# A nanobody against the strands of a bacterial HMA domain

A glutamate sits on a beta strand of this bacterial HMA domain-containing protein, with an aspartate two positions along and small hydrophobic side chains nearby. The binder aimed at this surface was a 124-residue nanobody. Every structure and binding effect here was inferred by computation, not observed.

Target: MATLLLRFDELEPADVPRVEALLLEMPGVFGAVASAAEDCAEVDFEDDEVDIDRLIERVQDAGFQAHISG

Starting nanobody: QVQLQESGGGLVQAGGSLRLSCAASGRTDSLYAMGWFRQAPGKEREFVAAVGLVLGRTYYADSVKGRFTISRDNAKNTVFLQMNSLKPEDTAVYYCAGTTSTVFSRDSSYWDYWGKGTQVTVSS

A model of the two together, with the target as the first chain:
């Protein structure tokens, strides 16, 4: 079990439920909490079931500018 | 680089309480999570609790859930572990840990910085 911090360039409050739902549909993800105030999401996942690069790719395909930089 | 210093360990009777503190110094703005691990004699170091420093979400090992509470100060430089209803099985060296990685987990290999540890002894 691990938690990933995703950063967004600018996450609108109206998009928070959509980002959370998108992340939760990913295989191996069992938790997702997004915050427009912090422009981020924390994603809880099983270590050996999630491909982080594919997770970012899926989020970007949905129209969000996401990255994992500090 | 980050330095971590634990305090608050000691000897306590079963059923008692202790509060551990961990002060972070150095480049603390690069930390994404802080947490606690413990190691009893003859056992592997195990995860106890963690707090994410961006959203403040907390995480607990099943063995301590409901008895231990992790918290942090507003500046995110200090985390605390309030340990209630202590049992002899909680006896261990408790280590503060921190990570600059955007991923953290219950596996100790995910954590970059470690304190020296503080002894907690719970007598029956």

Numbering is sequential along each chain, with no antibody scheme. Initially, the binder's CDR2 covered the target's acidic E38, E42 and D44, CDR3 made backbone hydrogen bonds to target T3 and L5, and CDR1 reached target L5 and G70. All substitutions were in the binder, each made on the best design so far, the incumbent.

## The acidic patch and the CDR1 edge

R57Q gave a predicted interface that was worse than the incumbent's. R57 had lain against target V33 and formed salt bridges with E42 and D44. Glutamine still touched V33 and E42 but had no charge to offer, and a new hydrogen bond from binder Y59 to target D44 apparently did not compensate.

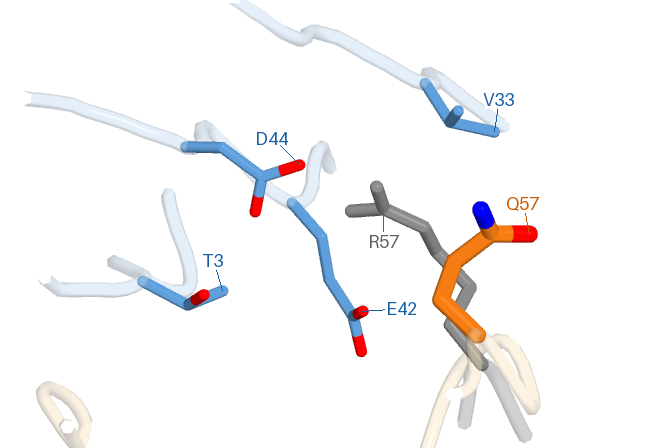
R57Q near target V33, E42 and D44, with the old side chain gray, the new one orange and target residues blue. Dashes in these pictures mark polar contacts in a single prediction; the text follows the consensus of the predictions, so the two can differ.

With Y32Q, the modelled association seemed to hold. The tyrosine had rested on target L5 and G70 and hydrogen-bonded to the G70 backbone. Glutamine exchanged these for a hydrogen bond to target R7, perhaps an even trade. The starting design stayed.

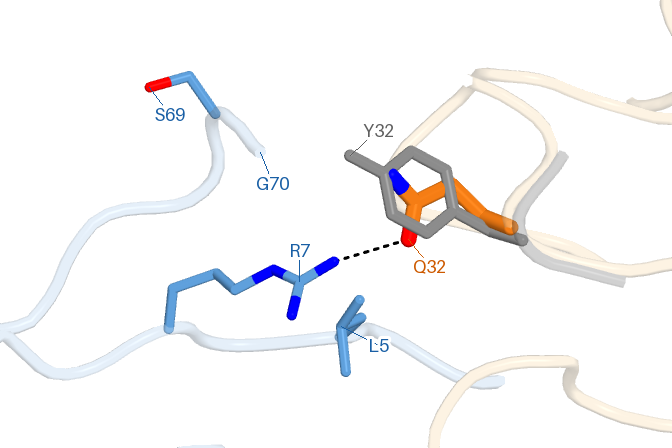
Y32Q with target L5, R7 and G70.

In the R57W+Y59P variant, the binder's predicted hold was far weaker. It removed the arginine that paired with target E42 and D44 and the tyrosine that hydrogen-bonded to E42, and no reliable binding mode emerged. Proline can also disrupt a strand, but this variant could not apportion the blame.

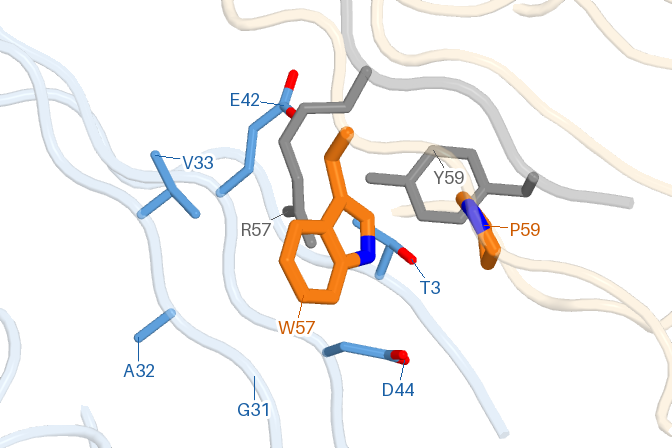
R57W+Y59P with target V33, E42 and D44.

## CDR1 and CDR2 across the sheet

According to the model, Y32F+V54I likely enhanced binding, and it became the incumbent. F32 kept target L5, gave up G70 and touched E42, while I54 kept L5 and added E38. Better nonpolar coverage may have outweighed the lost hydrogen bonds, including the one from binder Y59 to target E42.

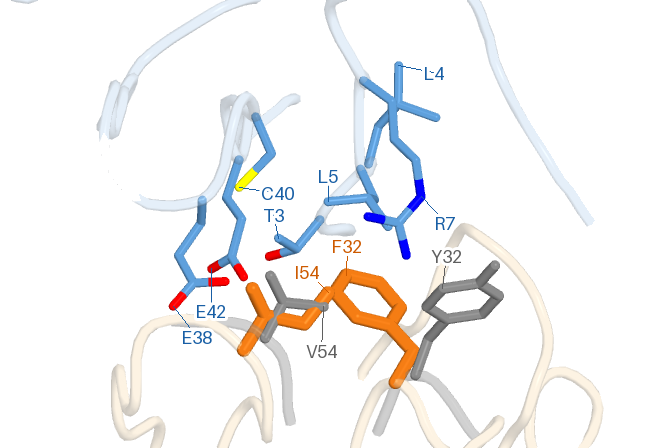
Y32F+V54I with target L5, E38 and E42.

The binder with L55V was expected to bind far less avidly than the incumbent. L55 had spanned target E38, C40 and E42, and with valine the complex could not be placed with confidence. A shorter side chain, branched close to the backbone, probably could not fill that space.

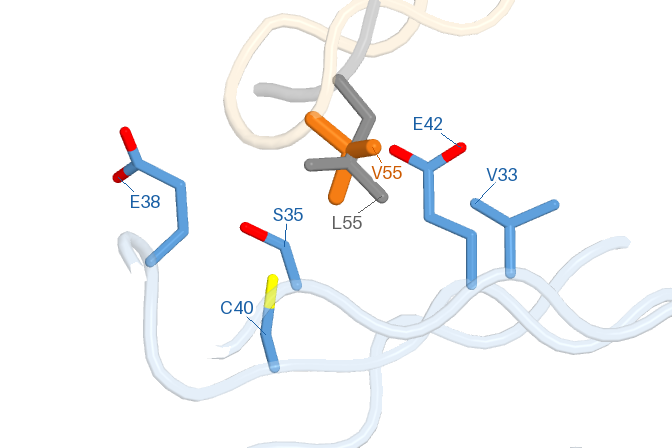
L55V with target E38, C40 and E42.

For R57W alone, the computed interface was far worse, with no dependable docking arrangement. Tryptophan therefore did not need the proline at 59 to do damage. Its bulky, neutral ring presumably could not replace the salt bridges to target E42 and D44.

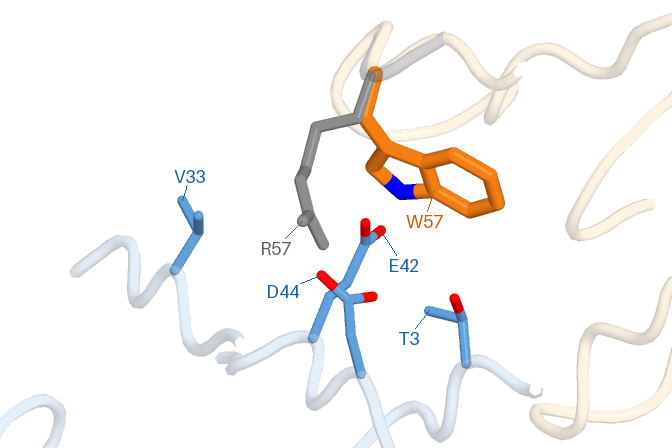
R57W overlaid on the earlier design's pose, with target V33, E42 and D44.

With I54V, the predicted association deteriorated. Both side chains touched target L5 and E38, so the contacts alone did not explain it, though isoleucine's extra carbon may give a snugger fit. Because F32 stayed, this reversion showed that I54 made its own contribution.

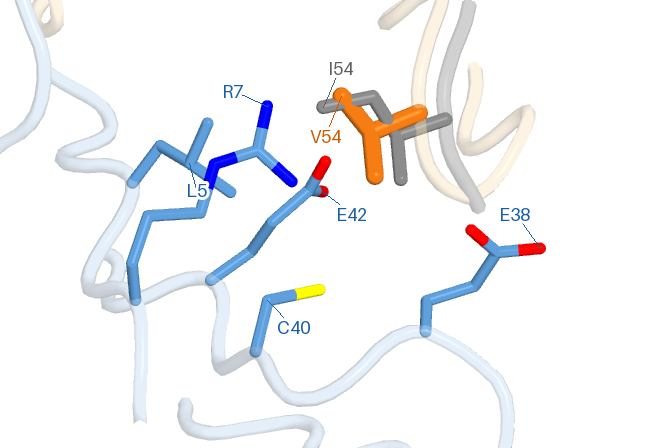
I54V with target L5 and E38.

In the R57S variant, the modelled hold was much weaker. Serine hydrogen-bonded to target E42 but lost V33 and both salt bridges, even as binder Y59 gained contacts with target T3 and D44. Together with glutamine and tryptophan, it suggested that this position needs both reach and positive charge.

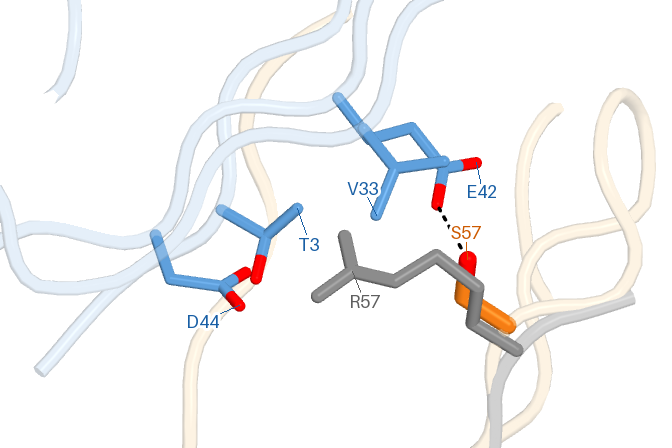
R57S with target V33, E42 and D44.

## The CDR2 loop and the CDR3 flank

G52L likely enhanced binding in the model and was carried forward. The glycine had no steady target contact, whereas leucine reached target T3 and E42, plausibly filling a gap. Binder L55 also gained target S35, and Y59 hydrogen-bonded to D44. The gain came despite CDR3 losing contacts with target M1, A2 and L4.

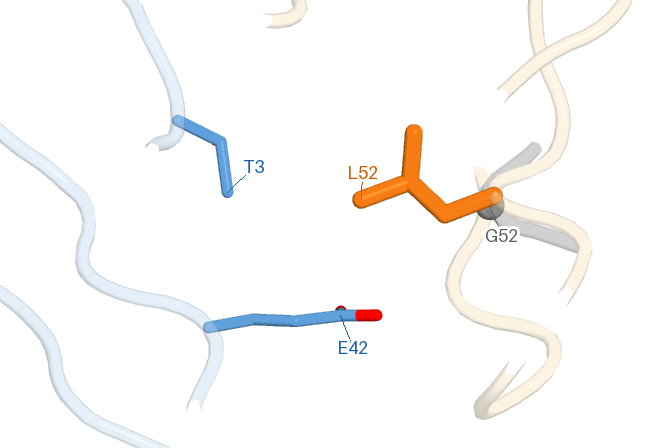
G52L with target T3 and E42.

The binder with R106K was predicted to bind about as avidly as the incumbent, which stayed. Either side chain only grazed target M1, so swapping one long cation for another probably mattered little.

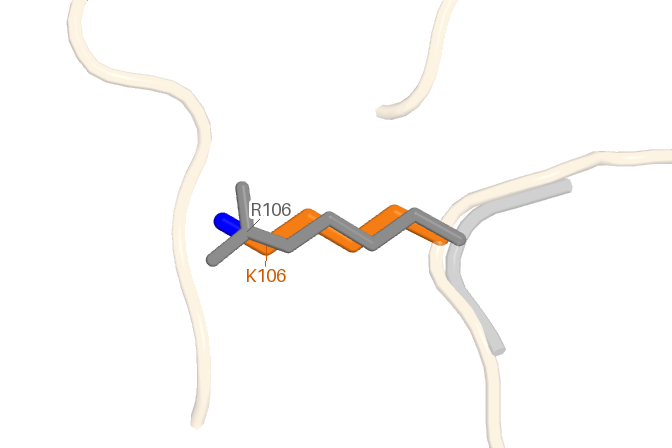
R106K, with no target residue close enough to be drawn.

I54K gave a worse predicted interface. Lysine kept target L5 but lost E38 and brought its positive charge close to target R7. Repulsion was a likely cause, a reminder that a largely acidic site does not welcome cations everywhere.

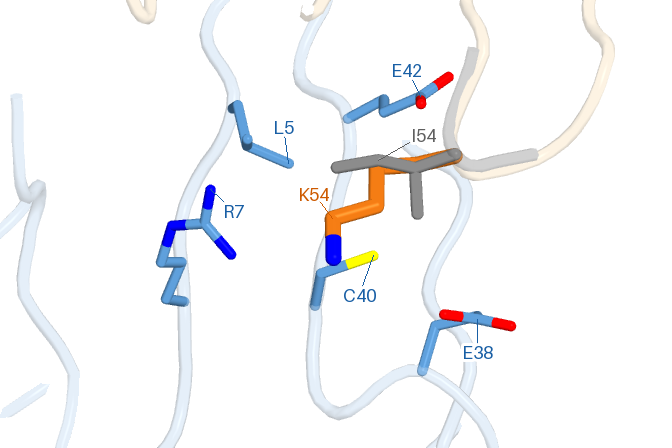
I54K with target L5, R7 and E38.

With L55N, the computed association deteriorated sharply. Leucine had by then covered target S35, E38, C40 and E42, and asparagine left the model without a trustworthy placement. Asparagine is similarly branched but polar, so this and the valine result pointed to a need for both hydrophobicity and length.

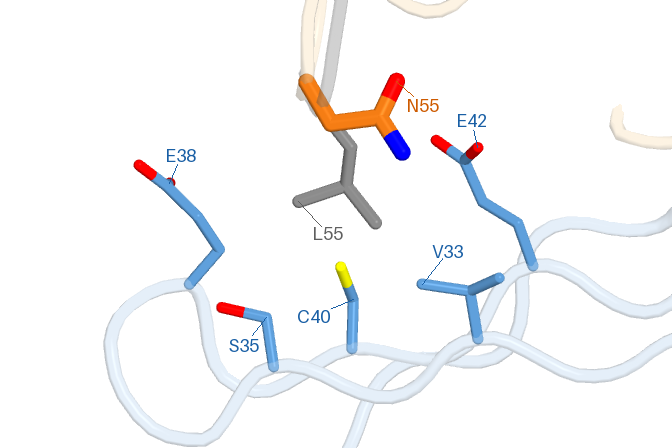
L55N overlaid on the earlier design's pose, with target S35, E38, C40 and E42.

In the I54T+R57F variant, the predicted hold was far weaker, and the binder's position became uncertain. Threonine put a hydroxyl where isoleucine had met target L5 and E38, while phenylalanine removed the charge facing E42 and D44. Either could have hurt, and neither was tested alone.

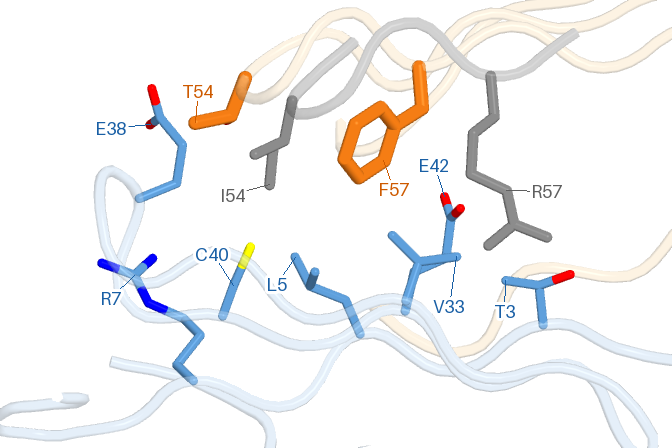
I54T+R57F with target L5, E38, E42 and D44.

## Around the target's first strand

From what the model indicated, F104H likely diminished binding. The backbone hydrogen bond to target T3 survived, but the phenyl ring's contact with T3 gave way to a hydrogen bond from histidine. A polar ring may cost more to desolvate than that bond repays.

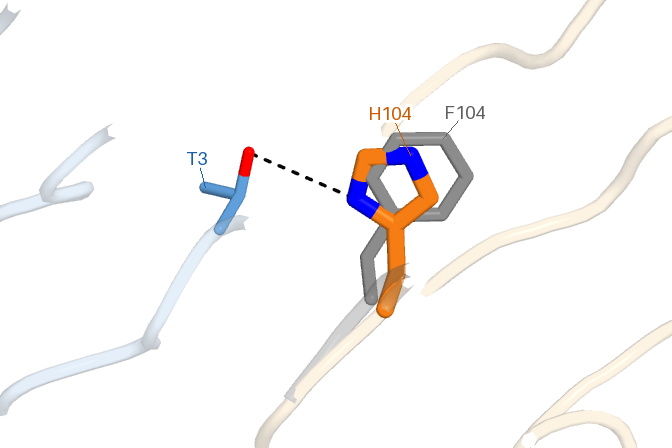
F104H with target T3.

The binder with I54L+F104P was expected to bind far less avidly. L54 kept target L5 and E38 and added C40, while P104 still touched target T3 and retained a backbone hydrogen bond to it. These contacts did not explain the drop. Proline might have strained CDR3, but the two substitutions were not separated.

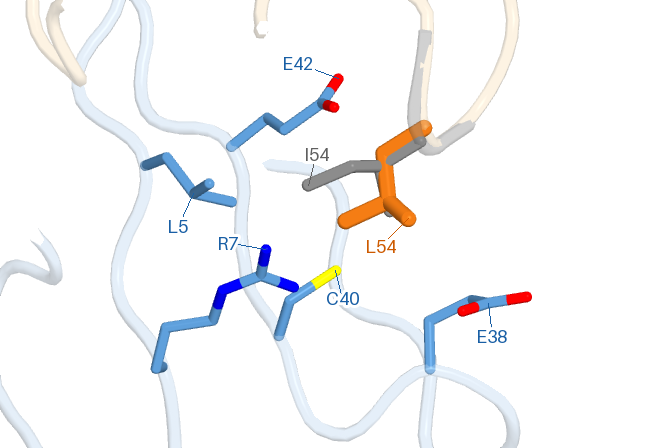
I54L with target L5, E38 and C40.

For F32M, the modelled interface was far worse. Phenylalanine had pressed against target L5 and E42, whereas methionine only brushed L5 and R7. Since glutamine had been tolerated in the starting design, a ring may not be essential. Methionine seemingly offered neither firm packing nor a compensating hydrogen bond.

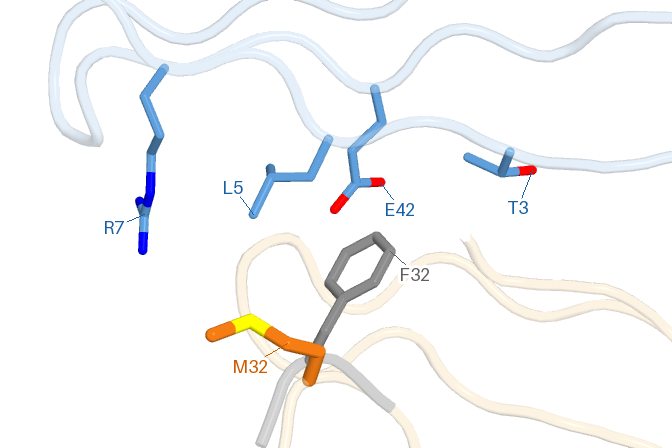
F32M with target L5, R7 and E42.

With F104M, the predicted association improved, making this the new incumbent. Methionine kept the backbone hydrogen bond to target T3 without the ring's contact, and binder F32 lost target E42. Meanwhile, binder R57 gained a hydrogen bond to the target's E42 backbone, Y59 settled against D44, and R106 regained M1. A flexible, nonpolar side chain may have let these neighbours seat better.

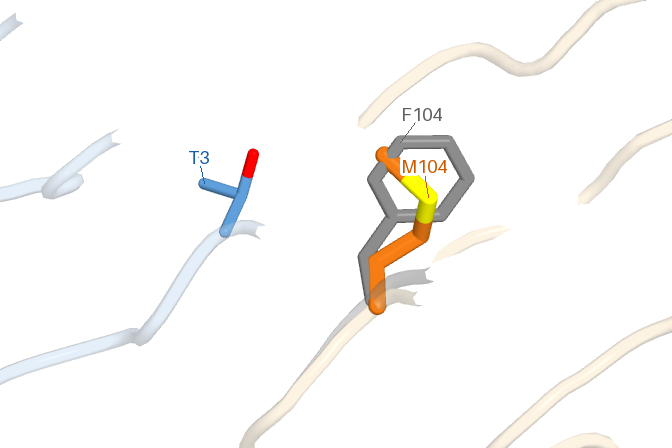
F104M with target T3.

## What the target wants from a binder

The best design overall carried Y32F+G52L+V54I+F104M. It was predicted to bind far better than the start, with a confidently modelled interface.

Final nanobody: QVQLQESGGGLVQAGGSLRLSCAASGRTDSLFAMGWFRQAPGKEREFVAAVLLILGRTYYADSVKGRFTISRDNAKNTVFLQMNSLKPEDTAVYYCAGTTSTVMSRDSSYWDYWGKGTQVTVSS

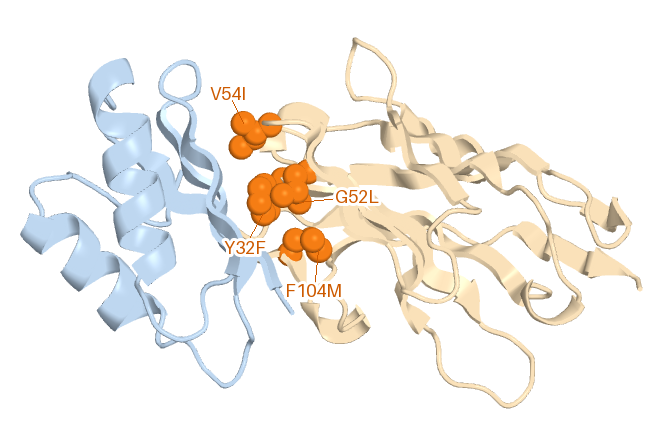
The whole final complex, with the target pale blue, the binder pale orange and side chains that differ from the start as orange spheres.

The predictions favored an interface carried largely by CDR2. That meant arginine at binder position 57, paired with target E42 and D44, and three aliphatic neighbours: L52 over target T3 and E42, I54 over L5 and E38, and L55 across S35, E38, C40 and E42. Binder Y59 added hydrogen bonds to target T3 and D44.

In CDR3, binder positions 102 and 104 supplied backbone hydrogen bonds to target L5 and T3. Methionine was preferred at 104, while 106 accepted arginine or lysine. In CDR1, position 32 appeared to need either a ring against target L5 or a hydrogen bond to R7.

The predictions argued against neutral residues at 57, shorter or polar ones at 55, valine or lysine at 54, methionine at 32 and histidine at 104. Prolines at 59 and 104 remained suspect, though each was tried only alongside another substitution.